The starting design is a nanobody directed at hydroxymyristoyl-ACP dehydratase from Guyparkeria. Every structure and outcome described here is a computational prediction, and none comes from a binding experiment. Residues are numbered sequentially along each chain, not by an antibody scheme.

Target sequence: MIDSPQPLAEWTPSPDMPVFRGHFPGNPLLPGAMLIDWAMSAYGDHLANTKAGGSGGADGVTAAPMAVRQARFPAPARPGIPLHLETQPARRGRTRLKVVATPAHGERHVVLDLLLEGQHTDPEATQ

Starting nanobody: QVQLVESGGGLVQAGGSLRLSCAASGSISSFDVMGWYRQAPGKQREVVATSKRSGLTLYADSVKGRFTISRDNDKNTVDLQMNNLKPEDTADYYCRAGRFGSGGSFSLYWGQGTQVTVSS

A model of the two together, with the target as the first chain:
Amino acid sequence: MIDSPQPLAEWTPSPDMPVFRGHFPGNPLLPGAMLIDWAMSAYGDHLANTKAGGSGGADGVTAAPMAVRQARFPAPARPGIPLHLETQPARRGRTRLKVVATPAHGERHVVLDLLLEGQHTDPEATQ
Amino acid sequence: QVQLVESGGGLVQAGGSLRLSCAASGSISSFDVMGWYRQAPGKQREVVATSKRSGLTLYADSVKGRFTISRDNDKNTVDLQMNNLKPEDTADYYCRAGRFGSGGSFSLYWGQGTQVTVSS
């Protein structure tokens, strides 16, 4: 039972993007990879902004590497429908990102549910 | 137009390392997303690693701890250091870059691919 959290970011995918001509003719859908691209870019921007007062300068904040633990696409995302990025803490220090479509007609619904695990480590080090 | 050129692929023994590089050329010098995808024979293309302008990185679970993505915003390049390679890492590796624009647009570019073969 999760209250509607404040969105971290909003995006309304342009209906004019060339991807919709091929994906799919007569049934334009936003590719799942593009949903992930946006969600992660917006989440990264959010993290950088919330730490902007810290080290500053040379991007002294090193974003922890993250791995996709789970990615689900419960409903299709369509051009022209506003998307909101929401985040929640998850068990074991993981992060859950949800992208929620907010159509003018119909109920808001999840189009991406992404569970991320990003604790530490470069690729050669495991604590 | 924007062109992505990959390099660094080749044949390597299991347990070995390779470094892939991708350089972007053209009129756009800045991307929101740069990363690497791969496609093994008979399989769908899948994400390997991405790096966002903010510095946030994302890895497929299968490569976490073995692969490192890095980007150089000055040169518009993205590299993938691949360590402890396994035969299942054999695939064509594609550079991918994207930029969000006004009006909800997203411009997406792919490289031609570079082959990585890991033999046992």

The nanobody lies across a helical stretch of the target and a neighboring strand. In CDR2, K52, S54, L56 and L58 cover the surface around target M40 and G44, while T57 and Y59 form backbone hydrogen bonds with the strand at target M66 and V68. V33 of CDR1 touches target D37, which also forms a salt bridge with R96 of CDR3. Further along CDR3, F100 rests against target W11 and W38, and F106 and L108 against target M34. Each variant is built on, and compared with, the current lead, initially this design.

Following S54→N + L56→I, the target is predicted to be bound far more weakly. In the current lead, S54 sits against target G44, and L56 fits among target M40, Y43, G44 and A63. The variant has no reliable pose. Isoleucine branches closer to the backbone than leucine and may fit differently, but the edits cannot be separated here.

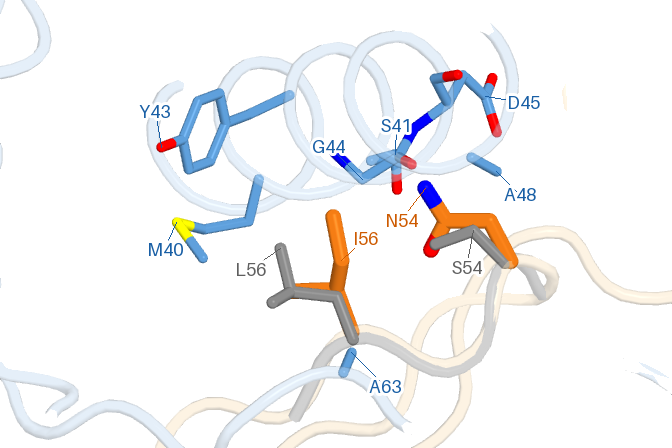
S54→N + L56→I laid onto the earlier pose near target M40, Y43 and G44, with old side chains gray, new ones orange and target residues blue. Dashes in these pictures mark polar contacts in a single prediction; the description keeps to bonds found in a majority of the models.

With L56→Q + F106→E in place, the binder is expected to fall far short of the current lead, and no convincing complex emerges. Glutamine brings a polar amide to the largely nonpolar site of L56. Glutamate replaces a ring lying against target M34 and D37, potentially setting one negative charge beside another. Either could be costly.

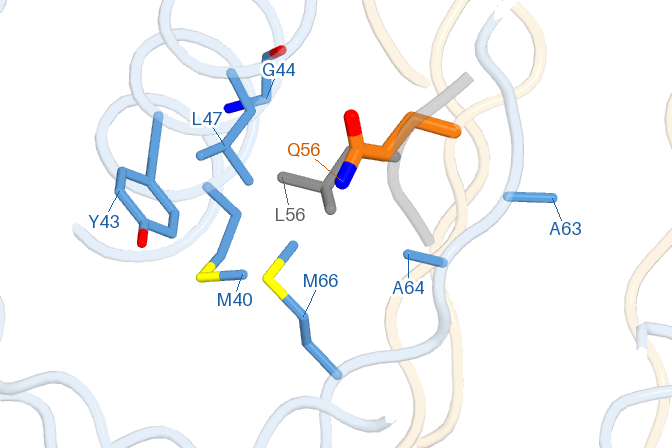
L56→Q beside target M40, Y43, G44 and L47.

Basically, S54→R + G103→L leaves predicted binding where it was. R54 gives up the serine's contact with target G44 and only grazes target V61, while L103 remains as marginal to target T12 and S14 as the glycine was. Nearby, binder K52 trades target M40 for G44 and D45. Neither larger side chain finds much to hold, and the starting design stays.

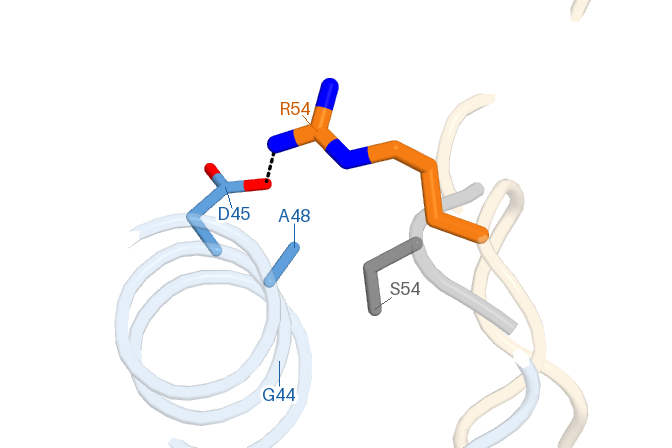
S54→R near target G44, D45 and A48.

If we introduce L56→F + F100→Y, we see much looser predicted binding and no dependable pose. A rigid ring may be too bulky for the space L56 occupies by target M40 and Y43, or the added hydroxyl at position 100 may sit poorly against target W11 and W38. The pair does not tell us which.

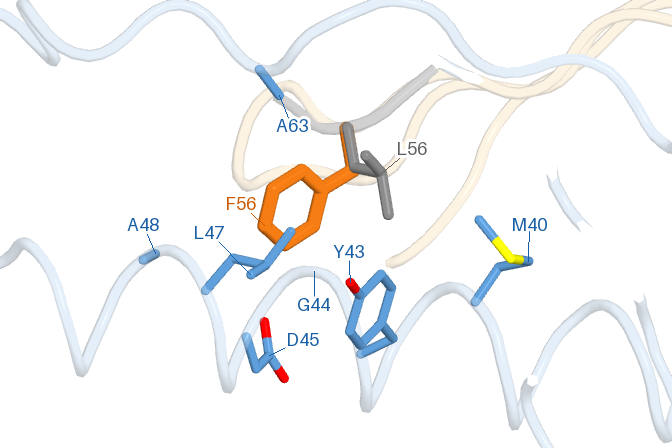
L56→F laid onto the earlier pose near target M40, Y43 and G44.

Following K52→I + S54→T, modelled binding is far weaker, again without a settled pose. K52 had reached target M40 and S41, and S54 had touched target G44. Both replacements branch near the backbone, which could crowd the helix, and isoleucine also lacks lysine's reach and charge.

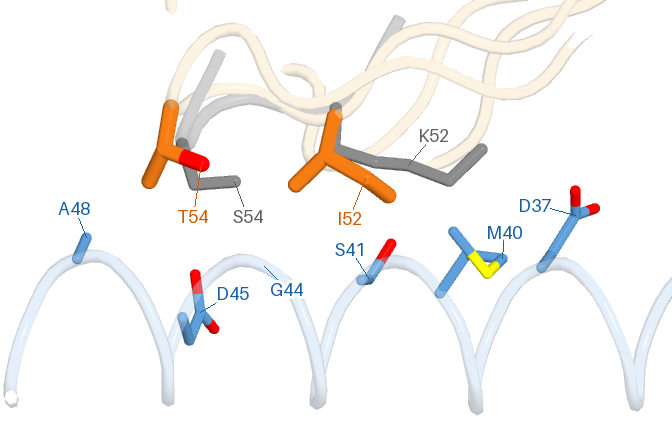
K52→I + S54→T laid onto the earlier pose near target M40, S41 and G44.

With S105→N in place, the binder is predicted to outperform the current lead. The serine only brushes target W11, S14 and M17, and the asparagine only brushes the last two, while binder L58 loses its contact with target A67. These contacts do not explain the gain. S105→N is carried forward.

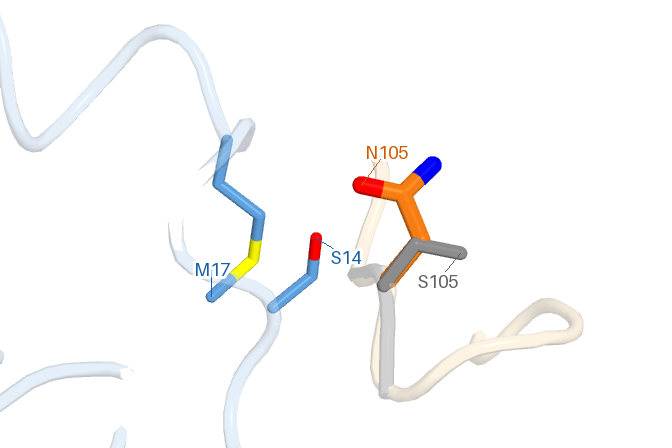
S105→N near target S14 and M17.

L56→I on its own pushes predicted binding sharply downward. Leucine lies against target M40, Y43 and G44, whereas its isomer yields no trustworthy pose. Since size and nonpolar character are unchanged, this version of the interface seems sensitive to side-chain shape at position 56.

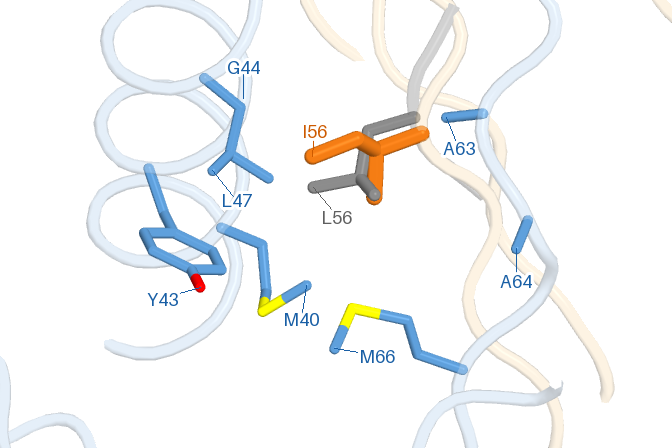
L56→I beside target M40, Y43, G44 and L47.

If we introduce V33→L + F106→N, the model shows tighter binding. The longer L33 keeps the contact with target D37 and extends to target S41. N106 gives up the ring's close contact with target M34 and D37, retaining only glancing contacts. Meanwhile, framework Y37 of the binder gains hydrogen bonds to target D37 and the backbone of target A33.

These polar gains may outweigh the costs: binder K52 leaves target M40, S54 leaves target G44, G104 loses its backbone bond to target S14, and D32 comes near the like-charged target D45. Neither edit can be credited alone, and both join the current lead.

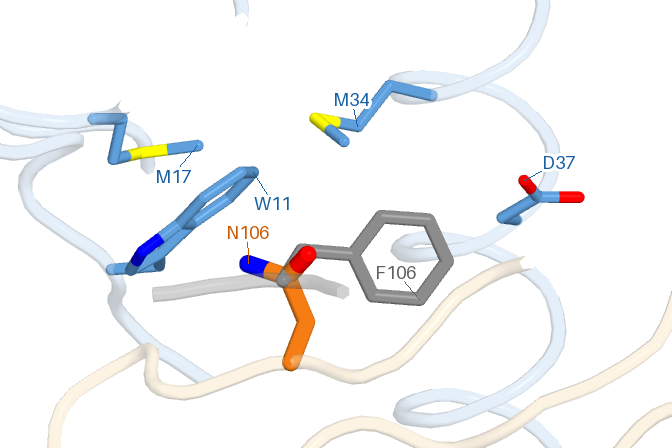
F106→N near target W11, M17, M34 and D37.

Following G55→V + Y59→V, the target is expected to be bound more tightly. Glycine scarcely reached target A63, but V55 nestles against target G44, L47 and A48, a nonpolar patch suited to a small hydrophobic group. V59 loses the tyrosine's contact with target P65 yet keeps the hydrogen bonds to target M66 and V68, which need only its backbone. Binder D32 is no longer close to target D45, and binder K64 loses target A67. Both edits are kept.

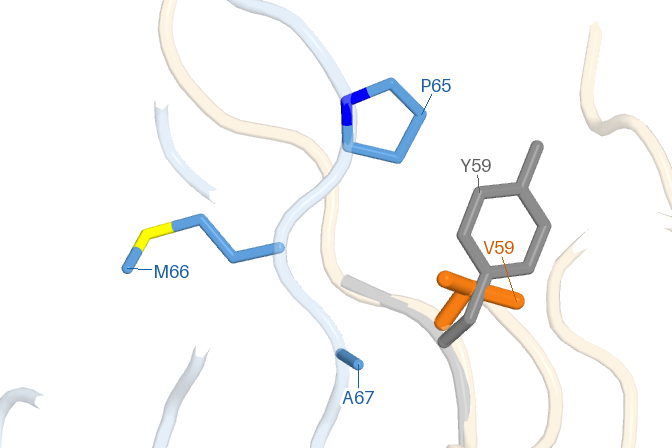
Y59→V beside target P65, M66 and A67.

With V55→G + N105→S in place, the binder roughly matches the current lead in predicted binding. Position 55 loses its hold on target G44, L47 and A48, and neither residue at 105 touches the target consistently. Binder G104 gains a backbone hydrogen bond to target W11, and L108 reaches target D37, perhaps in compensation. Evidently neither V55 nor N105 is indispensable here, so the previous gain cannot simply be assigned to valine's new contacts. The current lead stands.

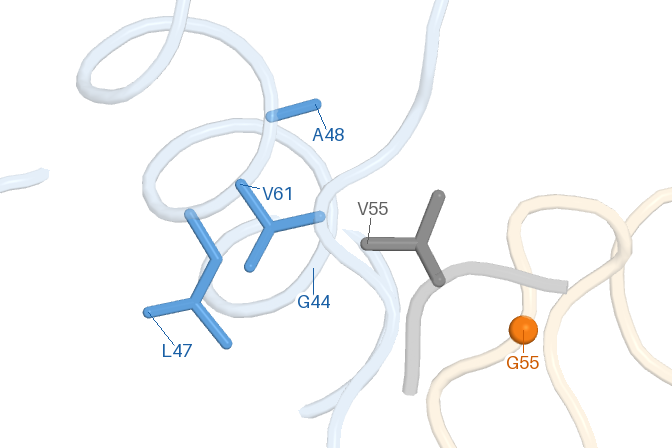
V55→G near target G44, L47 and A48.

L56→I, now made on this later background, moves predicted binding essentially nowhere. Isoleucine keeps the leucine's contacts with target M40, Y43 and L47, and exchanges target G44 for M66. The same edit was very damaging earlier, so the intervening edits appear to have made the interface more tolerant. With no gain, leucine stays.

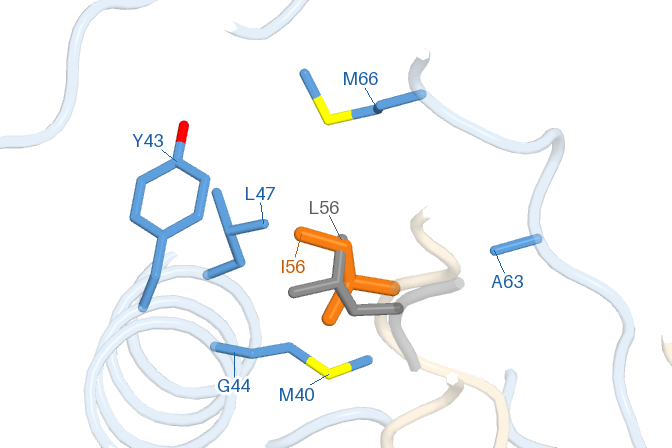
L56→I among target M40, Y43, L47 and M66.

If we introduce S54→N + L56→I again, we now see steady predicted binding. N54, like the serine, merely skims the target loop around V61 and A63. I56 retains target Y43 and adds M66, but loses M40, G44 and L47. The pair is not adopted, though it confirms that an edit's effect depends on the design receiving it.

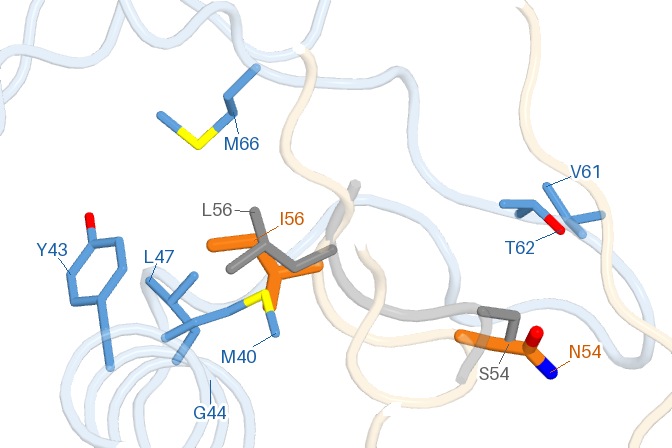
S54→N + L56→I near target Y43, V61, T62 and M66.

Following K52→S + L58→Y, the target is predicted to be bound less well. K52 had run along target S41 and G44 to a salt bridge with target D45. The short serine instead touches target M40 and hydrogen-bonds to its backbone, while binder R53 takes over the salt bridge. Y58 keeps target M40 and V68 but swaps L116 for I36. The pose shifts, and binder Y37 loses its bond to the backbone of target A33.

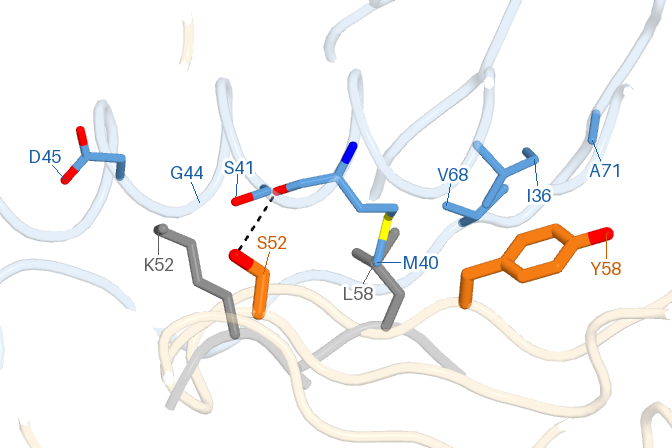
K52→S + L58→Y near target I36, M40, D45 and V68.

With L58→Y + G98→S in place, the binder is expected to perform far below the current lead. The tyrosine again reaches target I36 at the expense of L116, and S98 just brushes target D37, where glycine made no lasting contact. In the shifted pose, binder V55 leaves target G44 and A48, Y37 loses its bond to target A33, and D32 approaches target D45.

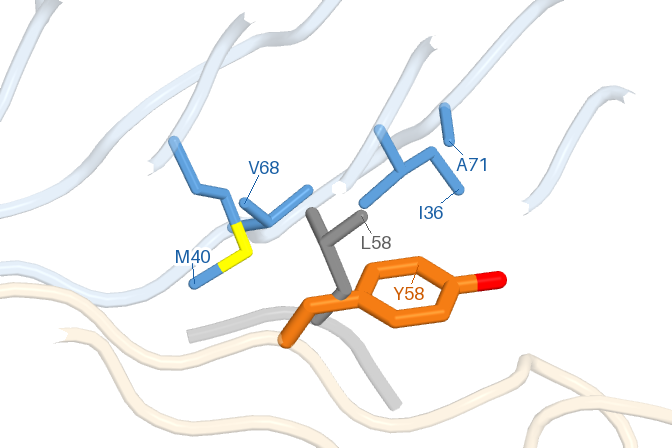
L58→Y near target I36, M40 and V68, with the old binder laid onto the new pose.

L58→Y alone pushes predicted binding downward. The same exchange of target L116 for I36 occurs, the pose moves, and binder Y37 again loses its bond to target A33. The ring probably needs more room than leucine between target M40 and V68, displacing the binder. This edit could account for the decline seen alongside K52→S, while the steeper fall with G98→S suggests that serine adds a cost there.

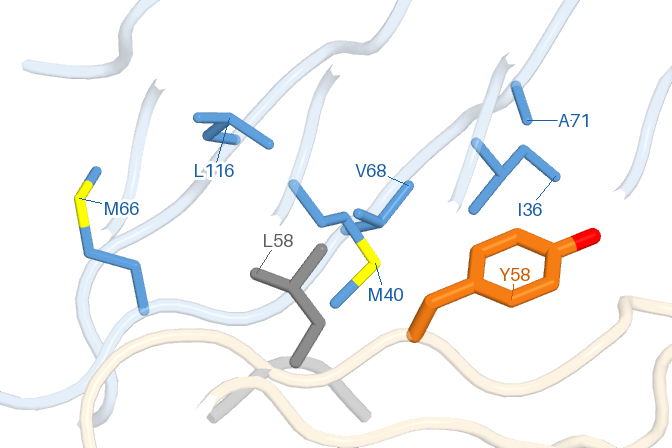
L58→Y among target I36, M40, V68 and L116.

If we introduce K52→F + V55→G, the prediction is looser binding. F52 lies against target D37, M40 and S41 but cannot form the salt bridge with target D45, and G55 abandons the patch at target L47 and A48. The pose shifts, separating binder L33 from target S41 and binder Y37 from target A33. Because V55→G was tolerated in another pairing, losing lysine for phenylalanine is the likelier cause, though it is not isolated.

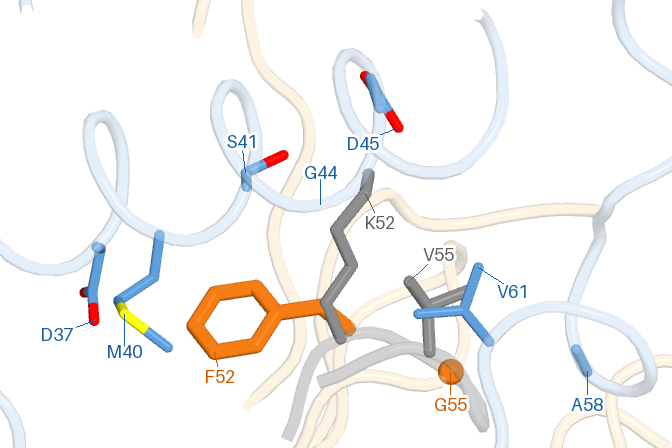
K52→F + V55→G near target D37, M40, S41 and D45.

The best design overall therefore carries V33→L + G55→V + Y59→V + S105→N + F106→N. It is predicted to bind far better than the starting design, with a confidently modelled interface.

Final nanobody: QVQLVESGGGLVQAGGSLRLSCAASGSISSFDLMGWYRQAPGKQREVVATSKRSVLTLVADSVKGRFTISRDNDKNTVDLQMNNLKPEDTADYYCRAGRFGSGGNNSLYWGQGTQVTVSS

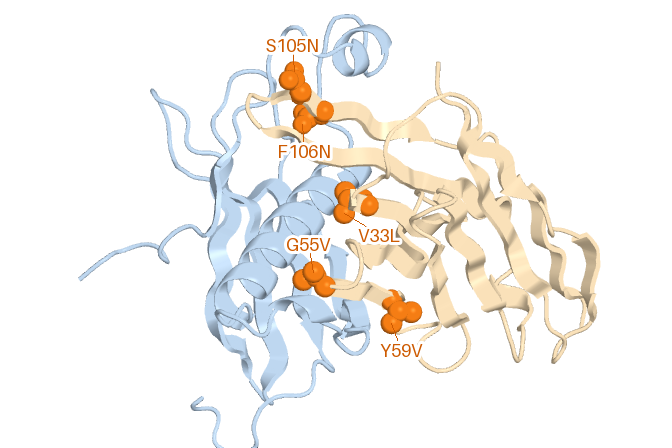
The final complex, with the target pale blue, the binder pale orange and side chains that differ from the start as orange spheres.

Against this target, the predictions favor a CDR2 that pairs its backbone with the strand at target M66 and V68 and covers the surface around target M40 with aliphatic side chains. Leucine is preferred to tyrosine at binder position 58. It is also the safest choice at 56, where isoleucine is tolerated only in the later background. Valine suffices at 59 and fits at 55 without being essential.

Around this core, the favored design meets the target's acidic residues with complementary partners: binder K52 for target D45, and binder R96 and Y37 for target D37. Binder L33 spans target D37 and S41, F100 covers target W11 and W38, and position 106 needs no aromatic ring. The predictions argue against changes that shift the pose and break the bond from binder Y37 to target A33. On the less direct evidence of paired edits, they also discourage replacing K52, placing glutamine or phenylalanine at 56, and adding serine at 98 or glutamate at 106.